Designing a minibinder against a Streptomyces IrrE N-terminal-like domain-containing protein

The site on this Streptomyces IrrE N-terminal-like domain-containing protein is chemically mixed, with arginine, lysine, histidine and acidic side chains lying among nonpolar patches. A binder has to cover the nonpolar surface while finding partners for the polar groups it takes out of water. All structures and outcomes here reflect how a prediction model sees the interface, and none comes from the bench.

The target sequence: MRKLRRRCEAKLRDLPLPSDAPDVSALVAPMEAVSGRTIRLVQVDDMASDRRTACGLRVRGRGTTYILFRRRPTPHQTEHTILHELAHEWLDHRSSISPREALLSVPEPVWERIVTDLGPDLVVQARARFGSVEEREAELSATLIKIKLQRQAGTGEDPMSLLDSSLSHPVAPPLYTGKF

The starting binder, a 73-residue helical protein: SEIEEIIKEIEELIETLDDDFAFAISLFQDLLEVLQTSGDKEIIEEILEEIREVSGDDPQIEQFVNHITYVLQ

Here is the predicted structure of the unmutated complex.
């Protein structure tokens, strides 16, 4: 565990973090700039995925990667899915599944459009094995990215943001504000 | 009520978790919001399952999720 964390931290050292990230899609442009590849986030709400909750799929062509995800019941669940797939992309994880397996999850019209855009040499990269080293690295790296984004939001505050933060801080009752 | 007690327990747990549980913390916050609004059982179950996945078999979190699951049946 500690060895895995240090390895992930080393691999994330060069990941450029946006200074103001309203959501995780803000990581796309910095990642594209470093890799020289295009990353396209595509929401596919009718993608089949009900067992593992992580409903992400990467379809990789020569210069472009499509990251397919479904909207989850809460925003943080959707955030987790997207960060998990972006971590796979940053770490250049190459585990793949057959296009036949991808069609079990991806609606045919979406699949046909991706194939048309990426051409015949596309590779589908997905969670092929539960608990693999790649999945553990991606999960831990996604957590580390989230921590960094949260810390950056806090460190970017100006004095007015700090004052506003102190006024809204009583969300947690000081001692006994009663129950609602 | 049992719901108010669970909410308080979740709030207390969040304060004990360090940043290594950043996703779990956010998901517990989502759970608090659902418990205080719709109470939709399907959404609650999906959030709890996600918390188990992002927490990497942490025994404190697993025990807590089991407790919530039992109380909310």

Each candidate carries a pair of binder mutations and is compared with the template, the best design so far.

1. Glu46Asp and Ile47Leu alter neighbors in helix 3. Glu46 forms a salt bridge with target Arg72 and rests on Pro73, while Ile47 lies against target Thr74. Predicted affinity falls sharply, and no reliable binding mode emerges. A shorter acid or a differently branched hydrophobe could each spoil the fit to this loop.

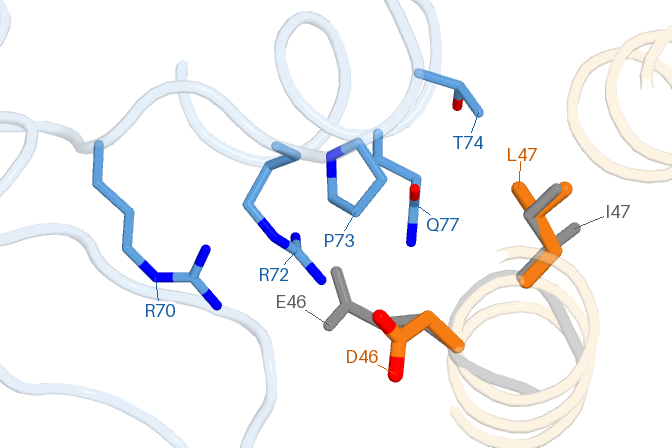
Glu46Asp and Ile47Leu overlaid on the template pose near Arg72, Pro73 and Thr74, with old side chains gray, new ones orange and target residues blue. Each close-up shows one of several predicted models, with close polar atoms joined by dashes; the discussion ignores those that don't recur across predictions.

2. Next come Asp30Glu and Glu53Asp. Asp30, in helix 2, nestles against and hydrogen-bonds to target Thr74 and His76; Glu53, in helix 3, touches target Thr53. The candidate badly underperforms in silico and cannot be placed with confidence. Both charges are conserved, which points to side-chain length at one or both positions.

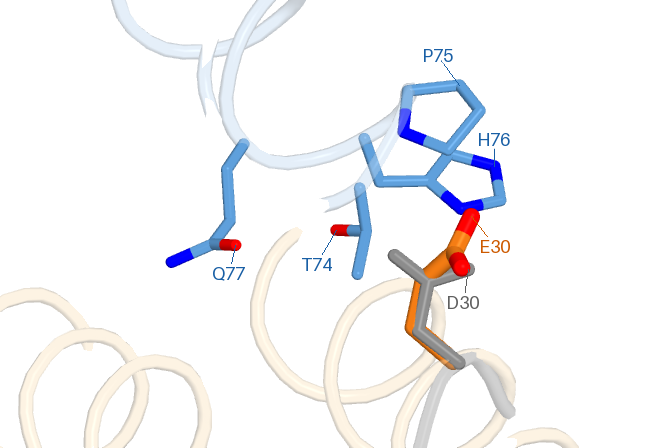
Asp30Glu on the template pose, beside target Thr74 and His76.

3. Asp30Glu is now paired with Glu50Asp. Glu50, in helix 3, makes a salt bridge to target Arg72, lies along Gln77 and hydrogen-bonds to His80. The modelled interaction gets much weaker, leaving the pose uncertain. Aspartate may be too short to serve all these partners, though Asp30Glu could be responsible instead.

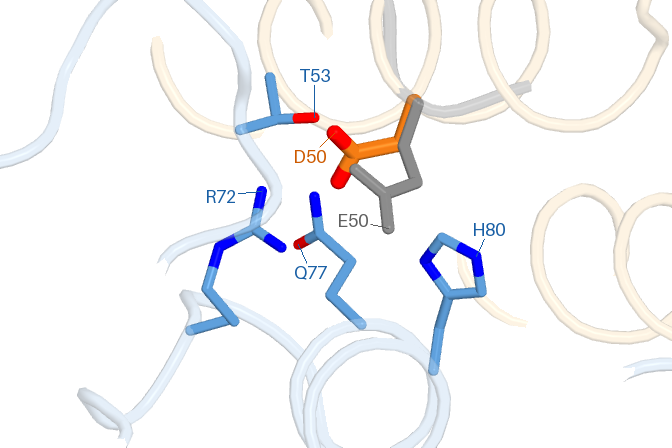
Glu50Asp on the template pose, with target Arg72, Gln77 and His80.

4. Asp20Glu lengthens a loop residue that pairs with target Arg5, and Glu46Asp shortens the acid lying by target Arg72 and Pro73. Predicted affinity rises, and this becomes the template. Asp46 keeps the Arg72 salt bridge but leaves Pro73; Glu20 gives up Arg5 and only grazes target Thr143 and Ile147. These contacts do not explain the gain. Asp46 is tolerated here, however, which casts suspicion on Ile47Leu in candidate 1.

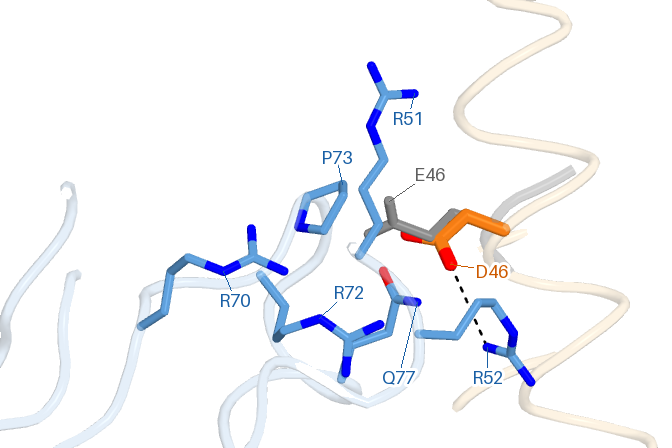
Glu46Asp near target Arg72 and Pro73.

5. Asp19Glu and Leu27Trp both add size. Asp19, in the loop, leans on target Ile147 and pairs with Arg151, while Leu27, in helix 2, sits against target His76 and Gln77. The calculation strongly disfavors the pair and finds no dependable pose. The indole may be too bulky for the space leucine fills.

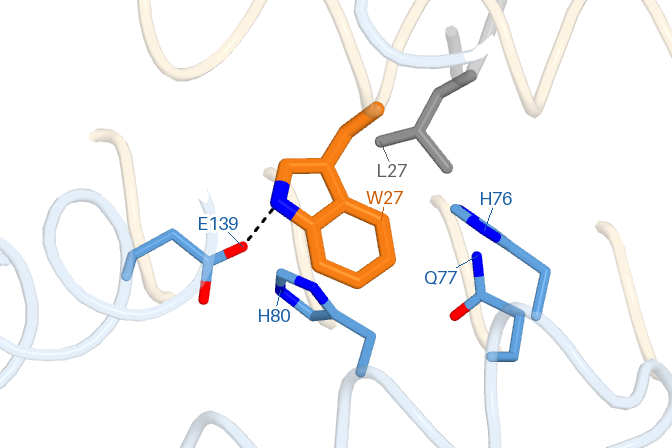
Leu27Trp beside target His76, Gln77 and His80.

6. Leu27Lys and Ile47Val change the hydrophobes covering target His76 and Gln77, and Thr74, respectively. Together they are predicted to destabilize the complex severely, and its geometry becomes uncertain. Lysine would bring charge into a packed spot, and valine would offer the threonine less surface.

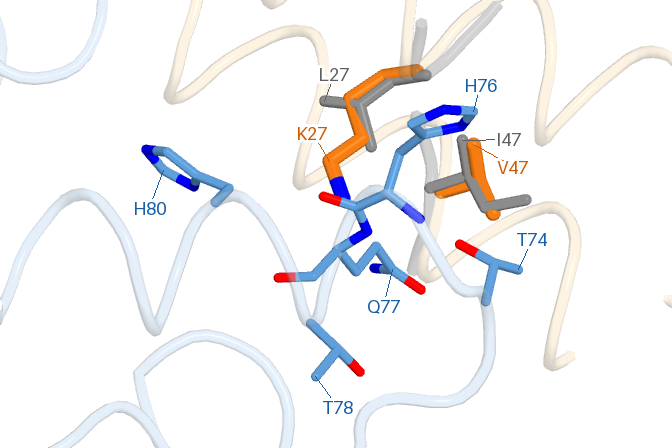
Leu27Lys and Ile47Val on the template pose, near target Thr74, His76 and Gln77.

7. Ser26Arg joins Asp30Glu in helix 2. Ser26 sits against target His76, bonds to it through its own backbone, and hydrogen-bonds to target Lys146. In this template Asp30 also reaches the His76 backbone. Predicted affinity drops steeply, with no convincing placement. Arginine next to Lys146 could cause crowding and repulsion, and Asp30Glu has now accompanied losses with three different partners.

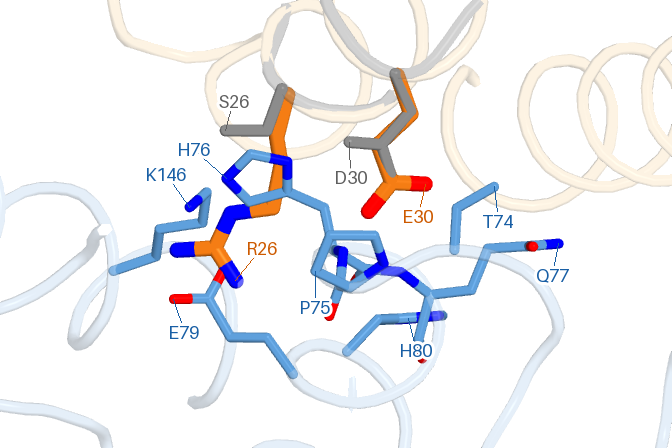
Ser26Arg and Asp30Glu on the template pose, with target Thr74, His76 and Lys146.

8. Glu42Asp changes a helix 3 residue with no lasting target contact, and Ile47Leu again replaces the side chain on target Thr74. The candidate underperforms by a wide margin in silico, without a trustworthy pose. Since position 42 makes no steady contact, leucine is the likelier cause. Isoleucine's particular shape seems to matter, consistent with candidates 1 and 6.

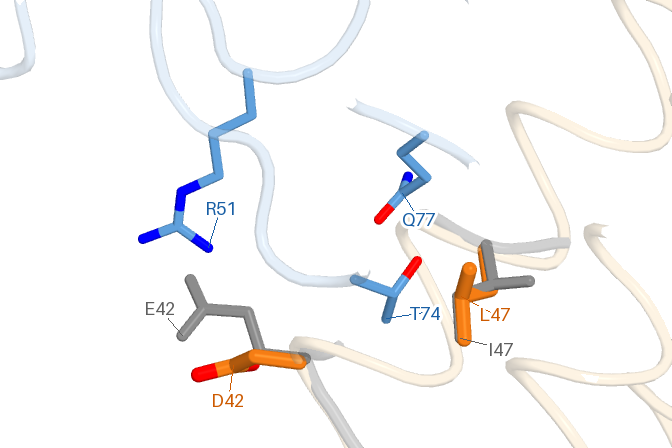
Ile47Leu and Glu42Asp on the template pose, near target Arg51, Thr74 and Gln77.

9. Ser26Gln and Asp30Met replace the small polar residues that hydrogen-bond to target Thr74, His76 and Lys146. The modelled interaction becomes far weaker, and the binder finds no settled position. Methionine cannot reproduce the carboxylate's hydrogen bonds, and glutamine may be too long for serine's place.

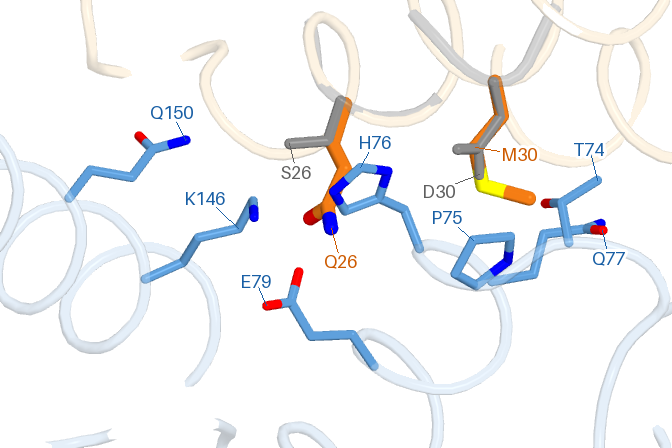
Ser26Gln and Asp30Met on the template pose, with target Thr74, His76 and Lys146.

10. Ser26Ala and Asp30Leu make the same two positions beside target His76 nonpolar while roughly preserving their size. This pair is heavily disfavored by the calculation, which yields no credible binding mode. Filling the space is apparently insufficient, probably because the target's polar groups lose their side-chain partners.

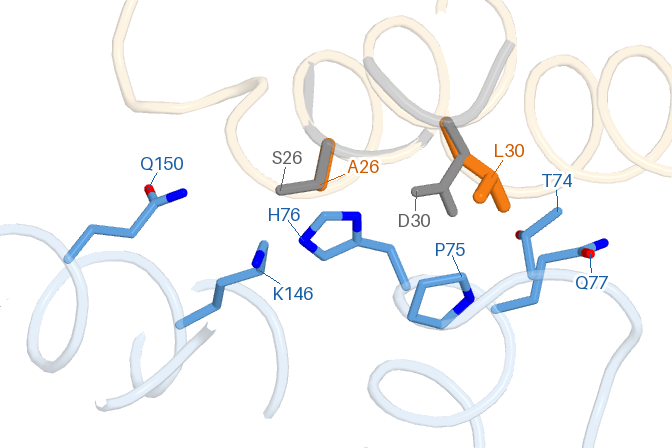
Ser26Ala and Asp30Leu on the template pose, with target Thr74, His76 and Lys146.

11. Ser26Ile and Leu27Ser reverse the polar and nonpolar pattern against target His76, where Ser26 also reaches Lys146 and Leu27 covers Gln77. Predicted affinity falls a long way, and the arrangement is in doubt. Losing the hydroxyl at 26, the nonpolar cover at 27, or both could account for it.

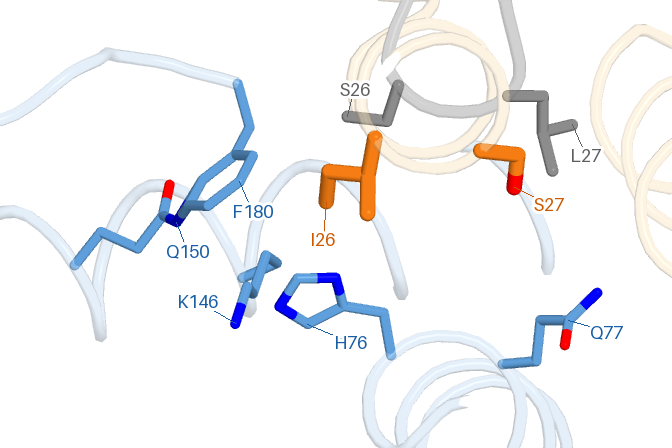
Ser26Ile and Leu27Ser near target His76, Gln77 and Lys146.

12. Ala22Glu replaces a helix 2 methyl group resting on target Lys146, while Glu49Gln neutralizes a helix 3 residue without a steady target partner. The mutations are predicted to destabilize the complex greatly, and no firm pose results. An acid beside lysine looks attractive, but there may be room only for a small residue.

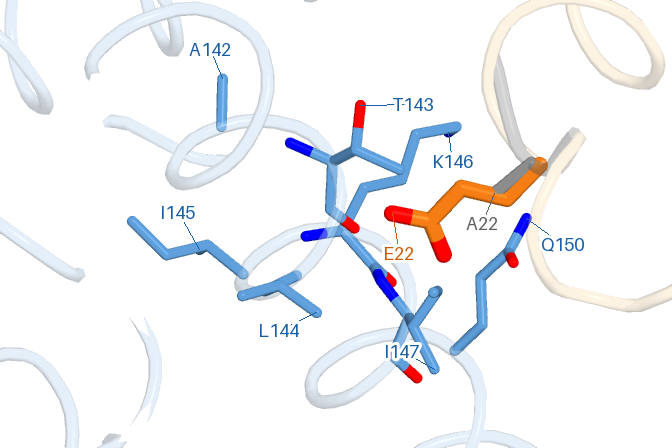
Ala22Glu on the template pose, near target Thr143, Lys146 and Ile147.

13. Phe23Lys comes with Glu50Ser. Phe23, in helix 2, sits among target His80, Leu83, Ala142, Thr143 and Lys146. Glu50 pairs with target Arg72 and now hydrogen-bonds to both Gln77 and His80. The modelled interaction gets dramatically weaker, with no reliable placement. Lysine would put charge in a largely nonpolar pocket, and serine can form no salt bridge; either might suffice.

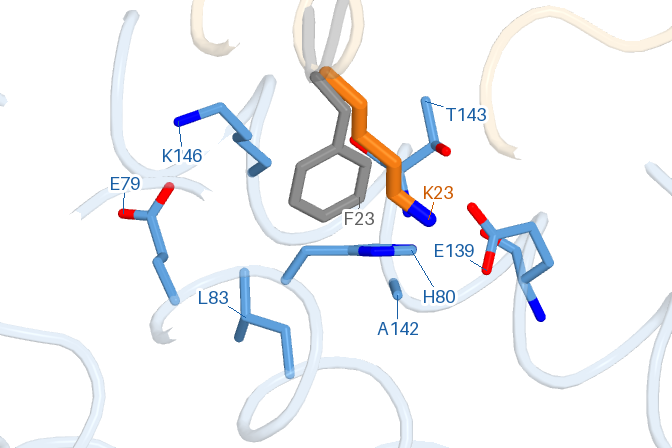
Phe23Lys on the template pose, among target His80, Leu83, Ala142, Thr143 and Lys146.

14. Asp19Glu lengthens the acid at target Ile147 and Arg151, and Gln29Lys replaces a helix 2 residue that just brushes target His76. The candidate outperforms the template in silico and takes its place. Glu19 retains the Ile147 contact and Arg151 salt bridge, while Lys29 has no persistent partner. Extra reach may ease the ion pair, but neither mutation can be credited alone. Leu27Trp now looks the likelier problem in candidate 5.

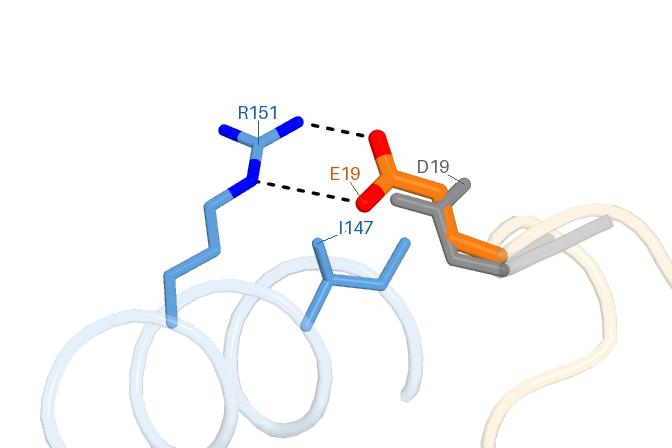
Asp19Glu beside target Ile147 and Arg151.

15. Leu27Met changes the side chain against target His76 and Gln77, and Lys29Pro replaces a residue with no regular target contact. Predicted affinity falls drastically, and the pose is unresolved. Proline probably distorts helix 2, which carries much of the interface, so this says little about methionine.

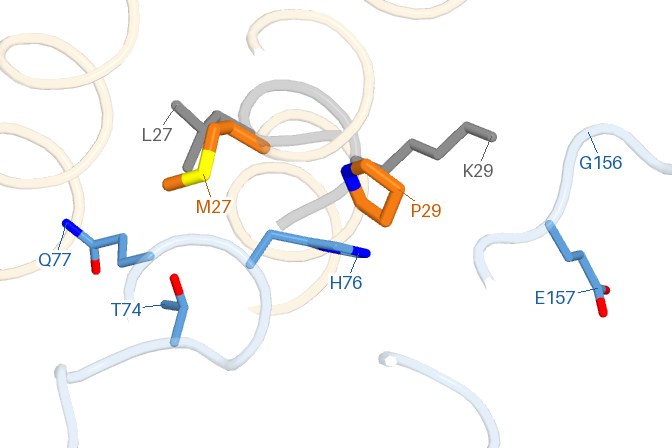
Leu27Met and Lys29Pro on the template pose, near target Thr74, His76 and Gln77.

16. Phe23His changes the ring in the pocket around target Leu83 and Ala142, and Glu53Gln neutralizes a residue that now only skims target Arg52. The calculation strongly disfavors this candidate and cannot position it confidently. The smaller, more polar imidazole is the likelier cause, in keeping with the loss seen when lysine occupies this position.

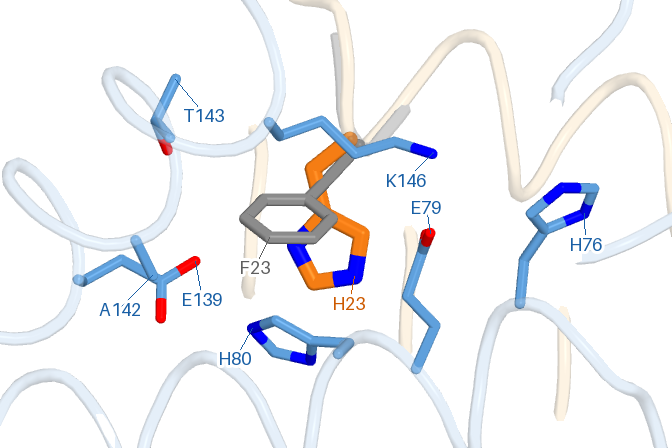
Phe23His on the template pose, near target His80, Ala142, Thr143 and Lys146.

The best design overall is candidate 14, carrying Asp19Glu, Asp20Glu, Gln29Lys and Glu46Asp. It far outperforms the starting binder in silico, and its interface is predicted with confidence.

Its sequence: SEIEEIIKEIEELIETLDEEFAFAISLFKDLLEVLQTSGDKEIIEDILEEIREVSGDDPQIEQFVNHITYVLQ

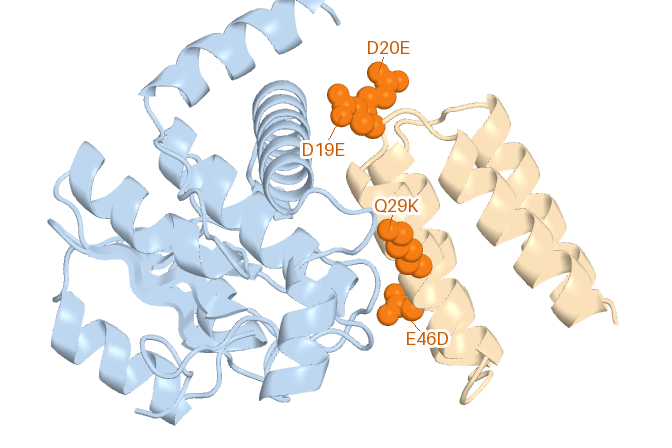
The final complex, with the target pale blue, the binder pale orange and side chains that differ from the start as orange spheres.

For this target, the predictions favor a closely fitted core, although paired mutations leave each individual preference an inference. In binder helix 2, that means the nonpolar ring of Phe23 in the pocket around target Leu83, small Ala22 and Ser26 beside target Lys146, Leu27 over target His76 and Gln77, and the short carboxylate of Asp30 at target Thr74 and His76. In helix 3, they favor Ile47 on target Thr74 and the full reach of Glu50 toward target Arg72, Gln77 and His80. Binder Ile43 and Val54, never varied, cover target Pro73 and His80.

The favored changes lie at the rim, where binder acids at 19 and 46 keep their salt bridges to target Arg151 and Arg72 despite changes in length. The predictions argue against added bulk at binder positions 22, 26 and 27, polar residues at 23, lost hydrogen bonding at 26 and 30, and proline within helix 2. Even conservative swaps at 30, 47 and 50 appear only in strongly disfavored candidates.